Target, a bacterial tryptophan 2,3-dioxygenase (possibly one domain of it): MARPSVFDSFLRYLATQGYDVPTAALERDLTAPWEPSPQVQDLLLAAYADDGGAAQVAERLVDLDEGLQEWRYRHVKMVERTIGAKPGTGGSAGAAYLWGTVTTQLFPDLWAIRSRM

Starting nanobody (VHH): QVQLVESGGGLVQPGGSLRLSCVASGFTLSDVMMNWFRQAPGKEREFVAGVTTENGVTYYADSVKGRFTVSRDDAKNTVYLQMNSLKPEDTGVYYCKRAKSLYTPSLWGQGTQVTVSS

The predicted pose of the binder on its target:
């Protein structure tokens, strides 16, 4: 039921690597969706500054997020070819809804720090 | 002036117990997450256990869960590691560490030797 997400597991991994993971992140309600956290973003920056194993794992998570976004894009295009729905049509809630999901991020904190790196 | 000093290591038979202490000087323990690491000869330093600042949440390497208990006594500025049911593979130098953050560098103690041998 309420199992740690991939990102929760990554934060626990950071704790085992000697990073100061915020208590609130480690104790969070796992039934609630993850909310971006400035404290976690500072932590991720510390990991990237070390440029070691933790940074490598973080980059693999970003790779996963990008791959999922590309898969969603291809899926939406496939739906459009099948039912003819196109972006911007007012009567097609299905395709419009699907286009809205293409840029959804699994790991928003990992993206939020890119401009601070 | 800022330092961590471990003590309580020694020689113990398999199945025995030890309690390690780590006294912090030059900073307030209640403000930082604290960890225990260990290093066996010829191996890399590995995480053992940690304890957070608020609420005292603890976390452990799988290899020590159920056998080791980390705790902190902020009034004494000290972190403890209670080690029970010790095994030969627990042998190594045990280090206390102040966790790293964006603005606070890591700090390591000098270590205390734990040897589990029959």
């Amino acid at each position: 039921m309420a199992r740690p997400s991939v990102f929760d597991s990554f934060l626990r991994y950071l704790a085992t690597q000697g990073y100061d993971v915020p208590t609130a992140a480690l104790e969070r309600d796992l039934t609630a969706p993850w909310e971006p956290s400035p404290q976690v973003q500072d932590l991720l920056l510390a990991a990237y500054a070390d440029d070691g194993g933790a940074a490598q794992v973080a980059e693999r998570l970003v790779d996963l997020d990008e791959g999922l976004q590309e898969w969603r894009y291809r899926h939406v295009k496939m739906v459009e070819r099948t039912i003819g729905a196109k972006p911007g049509t007012g009567g097609s809630a299905g395709a419009a809804y699907l286009w809205g999901t293409v840029t959804t991020q699994l790991f928003p904190d990992l993206w939020a720090i890119r401009s601070r790196m | 002036q800022v330092q961590l000093v471990e003590s309580g290591g020694g020689l113990v038979q398999p199945g025995g117990s030890l309690r390690l202490s780590c006294v912090a000087s030059g900073f307030t323990l209640s403000d930082v997450m604290m960890n225990w690491f260990r290093q066996a000869p010829g191996k890399e330093r590995e995480f053992v256990a940690g304890v957070t600042t608020e609420n005292g949440v603890t976390y452990y390497a799988d290899s020590v869960k159920g056998r080791f208990t980390v705790s902190r006594d902020d009034a004494k500025n000290t972190v403890y590691l209670q080690m029970n049911s010790l095994k030969p593979e627990d042998t190594g130098v045990y280090y206390c560490k102040r966790a790293k953050s964006l603005y606070t560098p890591s700090l390591w103690g000098q270590g205390t030797q734990v040897t589990v041998s029959s």

The site centres on a target loop, Gly18, Tyr19, Asp20 and Val21. Around it lie helical target residues, including Ala15, Thr16, Thr23, Leu26, Glu27, Asp42, Leu45, Ala46 and Asp50. Numbering is sequential along each chain and follows no antibody scheme.

All structures here are modelled, so every effect on binding is a prediction. Each design makes substitutions in the template, the best nanobody so far, and is compared with it.

## Design 1: V57M

What does V57M do in CDR2?

Result: Predicted affinity is about unchanged, and the template stays. Val57 packs against target Glu27, while methionine also reaches target Leu26 and makes a backbone hydrogen bond to Glu27. Binder Thr52 loses its packing on target Thr23, which may offset the gain.

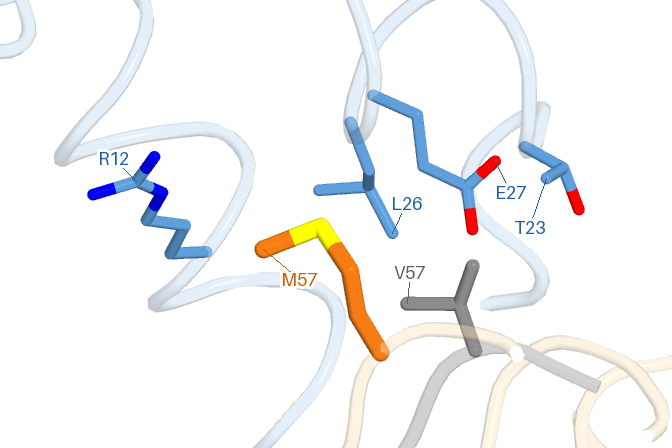
V57M near target Thr23, Leu26 and Glu27, with the old side chain gray, the new one orange and target residues blue. Dashes in these pictures mark polar contacts in a single prediction; the text follows the consensus of the predictions, so the two can differ.

## Design 2: M33S + Y59N + K100T

How does M33S + Y59N + K100T, spanning all three CDRs, affect binding?

Result: The modelled interface improves, and this becomes the template. Met33 packs on target Asp20 and Val21, whereas serine hydrogen-bonds to Asp20. Asn59 only grazes target Ala15, where tyrosine packed. Thr100 keeps the backbone hydrogen bonds to target Gly18 and Asp20 but gives up lysine's salt bridge to Asp50. Binder Phe37 gains packing on target Gly18, and binder Thr52 loses packing on target Thr23. This design alone cannot show which substitution helps.

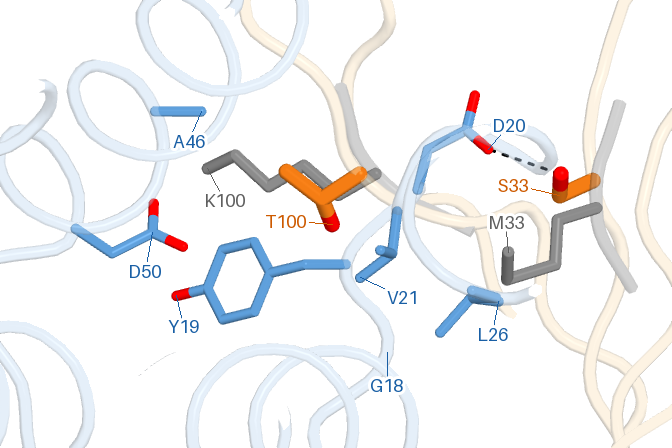
K100T and M33S beside target residues Gly18 to Val21 and Asp50.

## Design 3: T100K

What happens when T100K returns lysine to CDR3?

Result: Computed binding holds level, so Thr100 stays. Lysine restores the salt bridge to target Asp50, and both residues pack on target Tyr19 and bond to the loop's backbone. The charge pair seems to add little, perhaps because water competes for both partners.

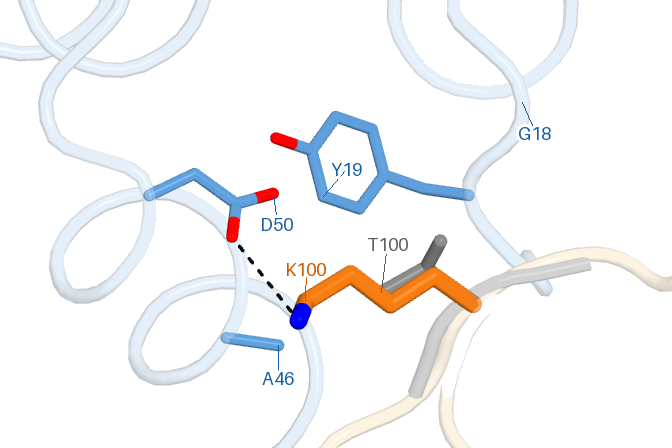
T100K with target Gly18, Tyr19, Ala46 and Asp50.

## Design 4: V57L

Does V57L alter the interaction?

Result: The modelled interaction is much the same, and Val57 remains. Leucine packs against target Thr23 and Glu27 just as valine does, so its extra carbon finds no new partner.

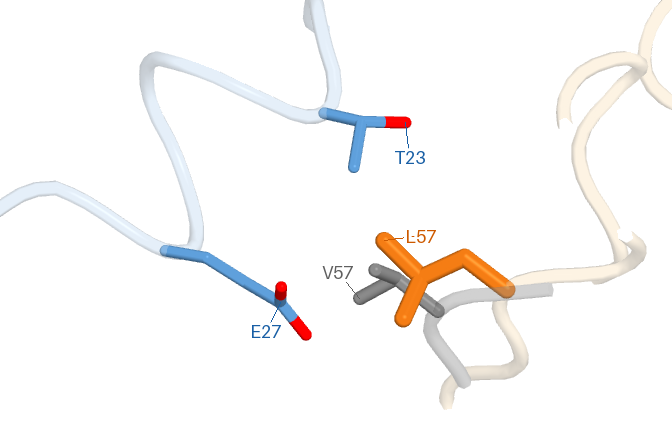
V57L next to target Thr23 and Glu27.

## Design 5: S33Y + E54Q + L102V

What follows from S33Y + E54Q + L102V?

Result: Predicted affinity decreases sharply, with no reliable binding pose, and the template is kept. In the template, Ser33 bonds to target Asp20, Glu54 in CDR2 skims target Thr23, and Leu102 in CDR3 packs on target Asp42, Leu45 and Ala46. Tyrosine may crowd the loop, or valine may fall short of the helix, but these effects cannot be separated.

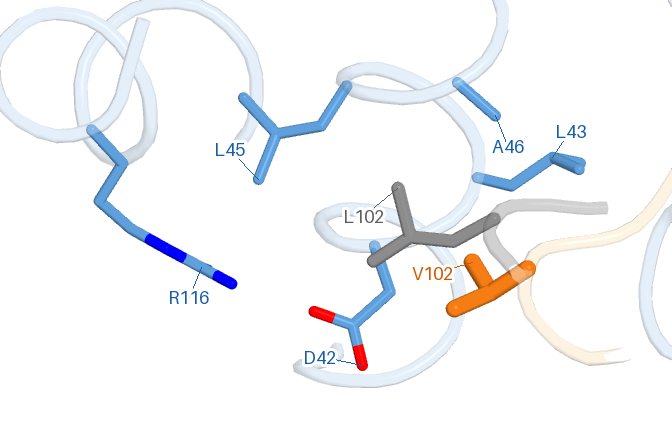
L102V near target Asp42, Leu45 and Ala46.

## Design 6: T52E

How does CDR2 respond to T52E?

Result: Computed binding goes down steeply, so Thr52 stays. Threonine hydrogen-bonds to target Thr23; glutamate does too, while also packing on it and bonding to its backbone. Binder Phe37 and Lys97 gain packing, and binder Val57 loses target Glu27. These contacts do not explain so large a drop, though added negative charge near an acidic surface may be costly.

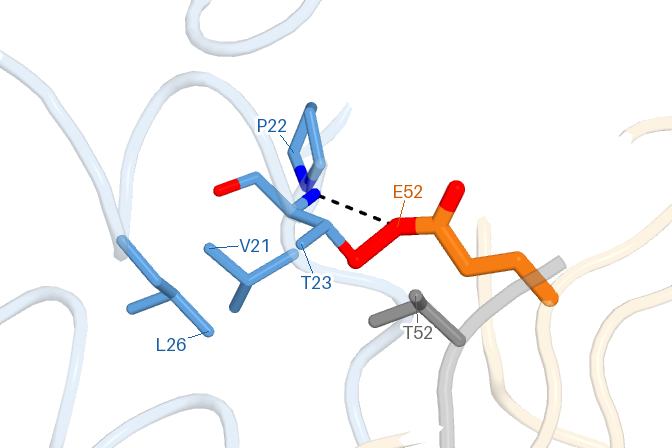
T52E beside target Val21, Pro22, Thr23 and Leu26.

## Design 7: K97S + A99K + T100K

What is the effect of K97S + A99K + T100K in CDR3?

Result: The modelled interface deteriorates badly, leaving no dependable pose, and the template stands. The design removes Lys97, which bonds to the backbone of target Gly18, and puts a long side chain where Ala99 fits against target Asp20. Since T100K alone is neutral, suspicion falls on the other two substitutions.

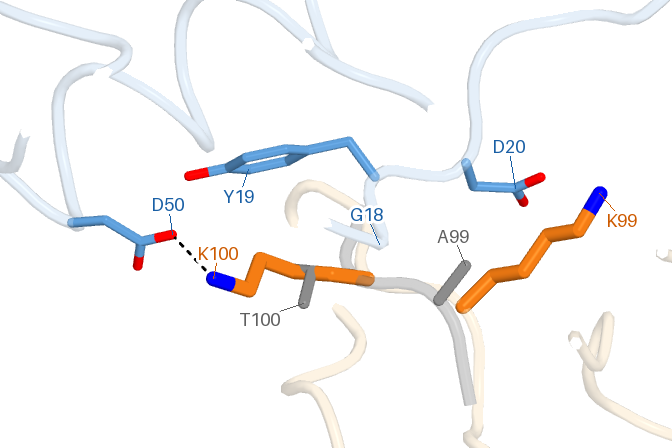
T100K and A99K with target Gly18, Tyr19, Asp20 and Asp50.

## Design 8: S33K

What does S33K do opposite target Asp20?

Result: The modelled interaction gets far weaker, and Ser33 is retained. No convincing pose emerges. Lysine could in principle pair with the aspartate, but its long, charged side chain probably fits poorly where serine makes a short-range hydrogen bond.

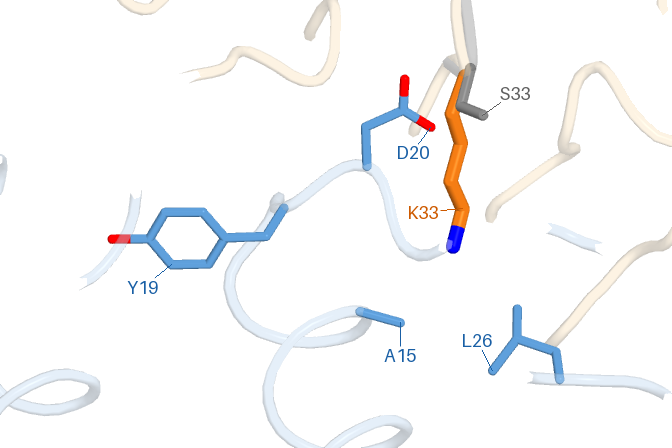
S33K laid onto the template's pose, near target Ala15, Tyr19, Asp20 and Leu26.

## Design 9: S101N

How does S101N in CDR3 compare with the template?

Result: Predicted affinity hardly moves, and Ser101 stays. Serine only brushes target Asp20 and Ala46. Asparagine packs on and hydrogen-bonds to Asp20, while binder Tyr103 gains a bond to target Asp42. These bonds may simply replace ones made with water.

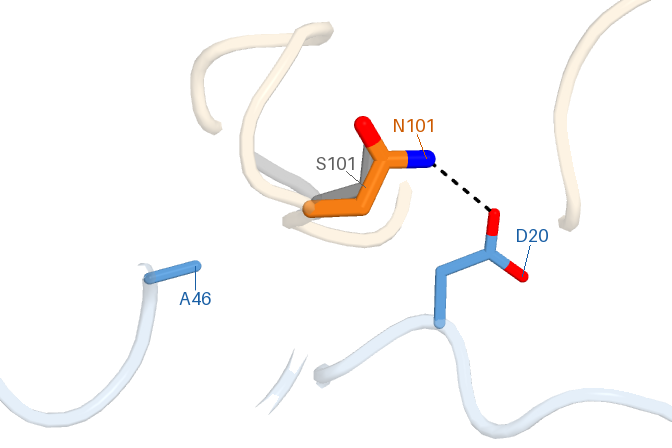
S101N with target Asp20 and Ala46.

## Design 10: K97S

What does K97S do by itself?

Result: Computed binding goes down drastically, with no trustworthy pose, so Lys97 stays. Serine is presumably too short to replace lysine's hydrogen bond to the backbone of target Gly18, and it also removes a positive charge. This substitution alone could account for design 7.

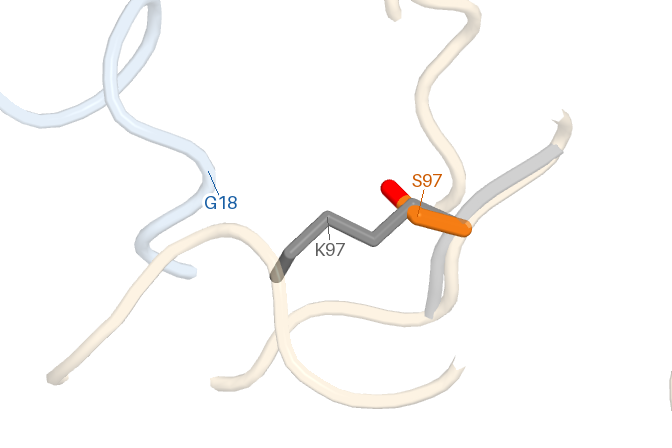
K97S laid onto the template's pose, beside target Gly18.

## Design 11: N59Y

What comes of putting tyrosine back with N59Y?

Result: Predicted affinity increases, and Tyr59 joins the template. Asparagine makes only glancing contact with target Arg12, Ala15 and Thr16, whereas the aromatic ring packs against target Ala15 and Leu26. Covering this nonpolar patch probably supplies the gain, which suggests design 2 improved despite Y59N.

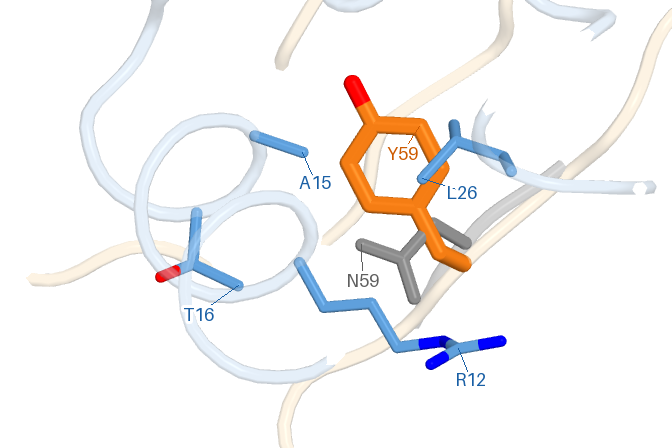
N59Y among target Arg12, Ala15, Thr16 and Leu26.

## Design 12: N35K

How does N35K affect the interface?

Result: The modelled interface deteriorates severely, and Asn35 is kept. This CDR1 residue lies in faint contact with target Ala15 and Gly18, and the lysine variant has no credible pose. Neither target residue offers a countercharge, and there may be little room for a longer side chain.

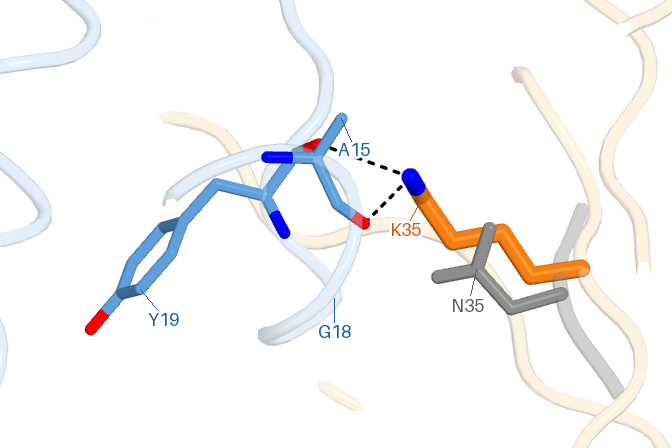
N35K near target Ala15, Gly18 and Tyr19.

## Design 13: S33T + K97L + L102R

What results from S33T + K97L + L102R?

Result: Predicted affinity decreases greatly, no reliable pose is found, and the template stays. Threonine adds a methyl group opposite target Asp20, leucine's side chain cannot bond to target Gly18, and arginine brings charge to the packing against target Leu45 and Ala46. Given design 10, losing Lys97 may be enough, so the other substitutions cannot be judged.

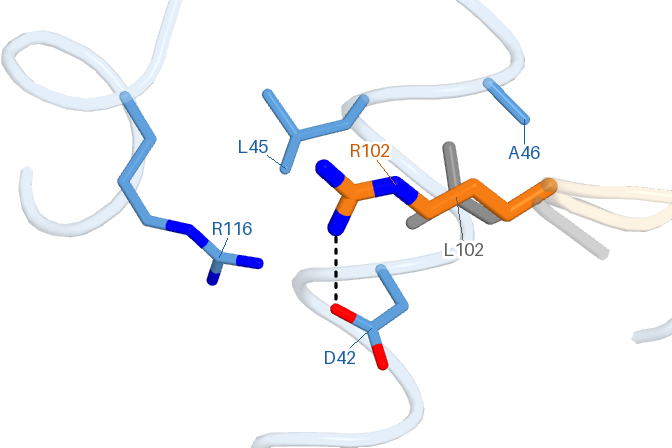
L102R with target Asp42, Leu45, Ala46 and Arg116.

## Design 14: V32I

What difference does V32I make in CDR1?

Result: The modelled interaction gets stronger, and Ile32 enters the template. Valine has no stable contact with the target, but isoleucine reaches target Asp20. Neighbouring Ser33 gains packing and a backbone hydrogen bond to the same residue, while binder Val57 shifts from target Thr23 to Leu26. The added carbon appears to seat CDR1 more snugly.

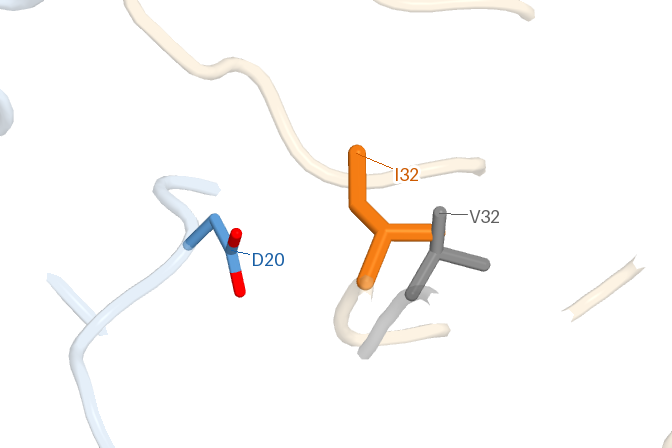
V32I beside target Asp20.

## Design 15: T100S

Does T100S change computed binding?

Result: Computed binding stays about the same, so Thr100 remains. Serine preserves the packing on target Tyr19 and the backbone bonds to target Gly18 and Asp20. With lysine, threonine and serine performing alike, this position seems to work mainly through its backbone.

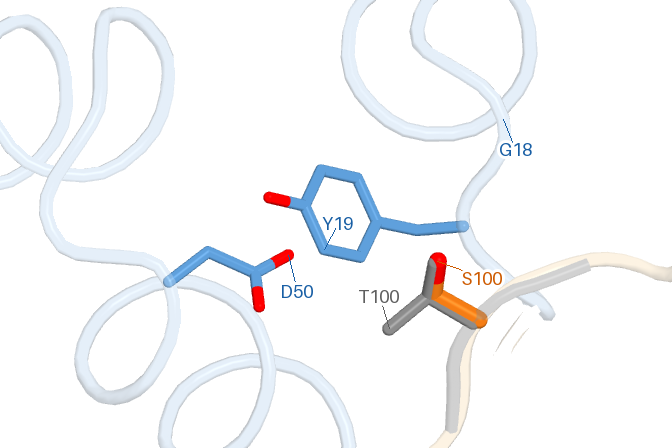
T100S with target Gly18, Tyr19 and Asp50.

## Design 16: I32Y

What does an aromatic ring do in I32Y?

Result: Predicted affinity decreases, and Ile32 is retained. Tyrosine makes no lasting target contact. Binder Ser33 loses its packing and backbone bond to target Asp20, and binder Val57 moves from target Leu26 back to Thr23. The gains of design 14 are undone, suggesting that shape matters here more than size.

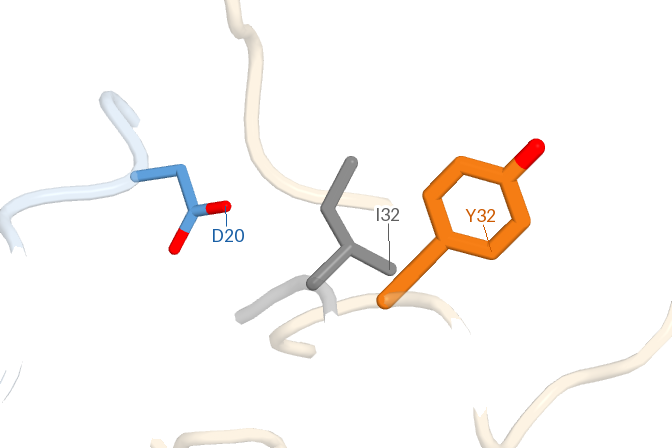
I32Y beside target Asp20.

## Design 17: S33M

How does S33M, restoring the starting residue, fare?

Result: Computed binding goes down, so Ser33 stays. Methionine keeps the backbone bond and packing with target Asp20 and adds packing on target Val21, but it lacks serine's side-chain hydrogen bond. That bond seems worth more than the extra packing, pointing to M33S as the likely benefit in design 2.

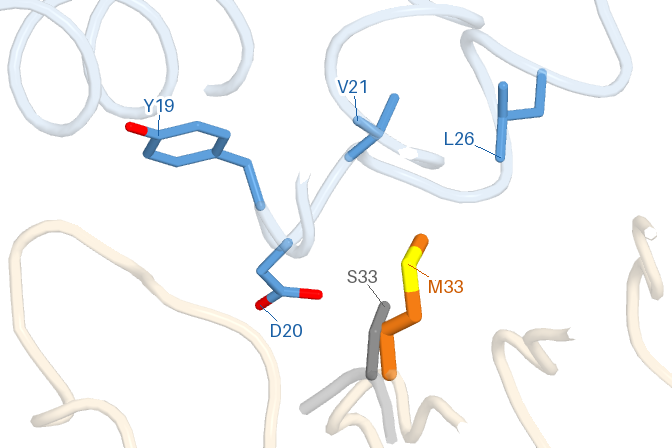
S33M near target Tyr19, Asp20, Val21 and Leu26.

## Design 18: S33E

What happens with S33E?

Result: The modelled interaction gets much weaker, no dependable pose remains, and the template is unchanged. Glutamate replaces a hydroxyl bonded to target Asp20 with a like charge, which probably repels it. Since lysine also fares badly and methionine less so, the position appears to prefer a small, neutral hydrogen-bond donor.

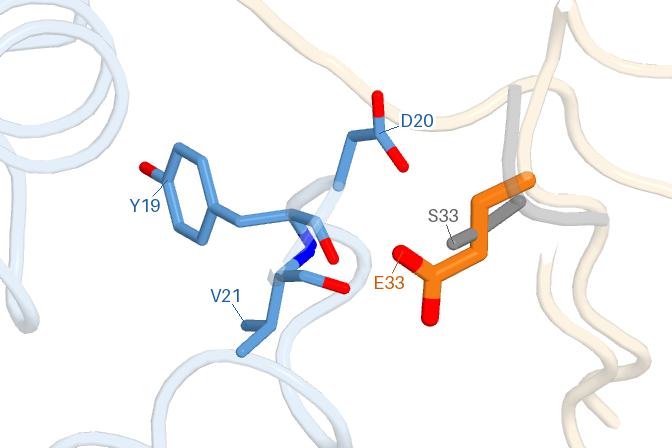
S33E laid onto the template's pose, near target Tyr19, Asp20 and Val21.

## The final design

Design 14 is the best overall, differing from the start by V32I + M33S + K100T. Its predicted affinity is far higher than the starting nanobody's, and its modelled interface is moderately confident.

Final sequence: QVQLVESGGGLVQPGGSLRLSCVASGFTLSDISMNWFRQAPGKEREFVAGVTTENGVTYYADSVKGRFTVSRDDAKNTVYLQMNSLKPEDTGVYYCKRATSLYTPSLWGQGTQVTVSS

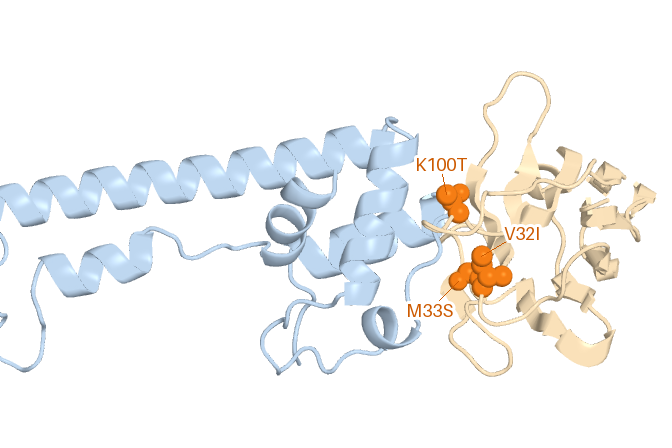
The whole final complex, with the target pale blue, the binder pale orange and side chains that differ from the start as orange spheres.

## What this target wants

The predictions favor a close fit around the target loop from Gly18 to Asp20. On the binder, that means isoleucine at 32 and serine at 33 against target Asp20, lysine at 97 bonding to target Gly18, and backbone pairing at 100, where several side chains serve.

Around this core, they favor binder Tyr59 over target Ala15 and Leu26, and binder Thr52 at target Thr23. Binder position 57 accepts valine, leucine or methionine. Binder Phe37, Phe47, Ala99, Leu102 and Tyr103 also pack against the target, though none is tested alone.

The predictions disfavor replacing binder Lys97, or placing tyrosine at 32, methionine or a charged residue at 33, lysine at 35 or glutamate at 52. Extra polar contacts from positions 100 and 101 bring no clear gain in computed binding, even on this acidic surface.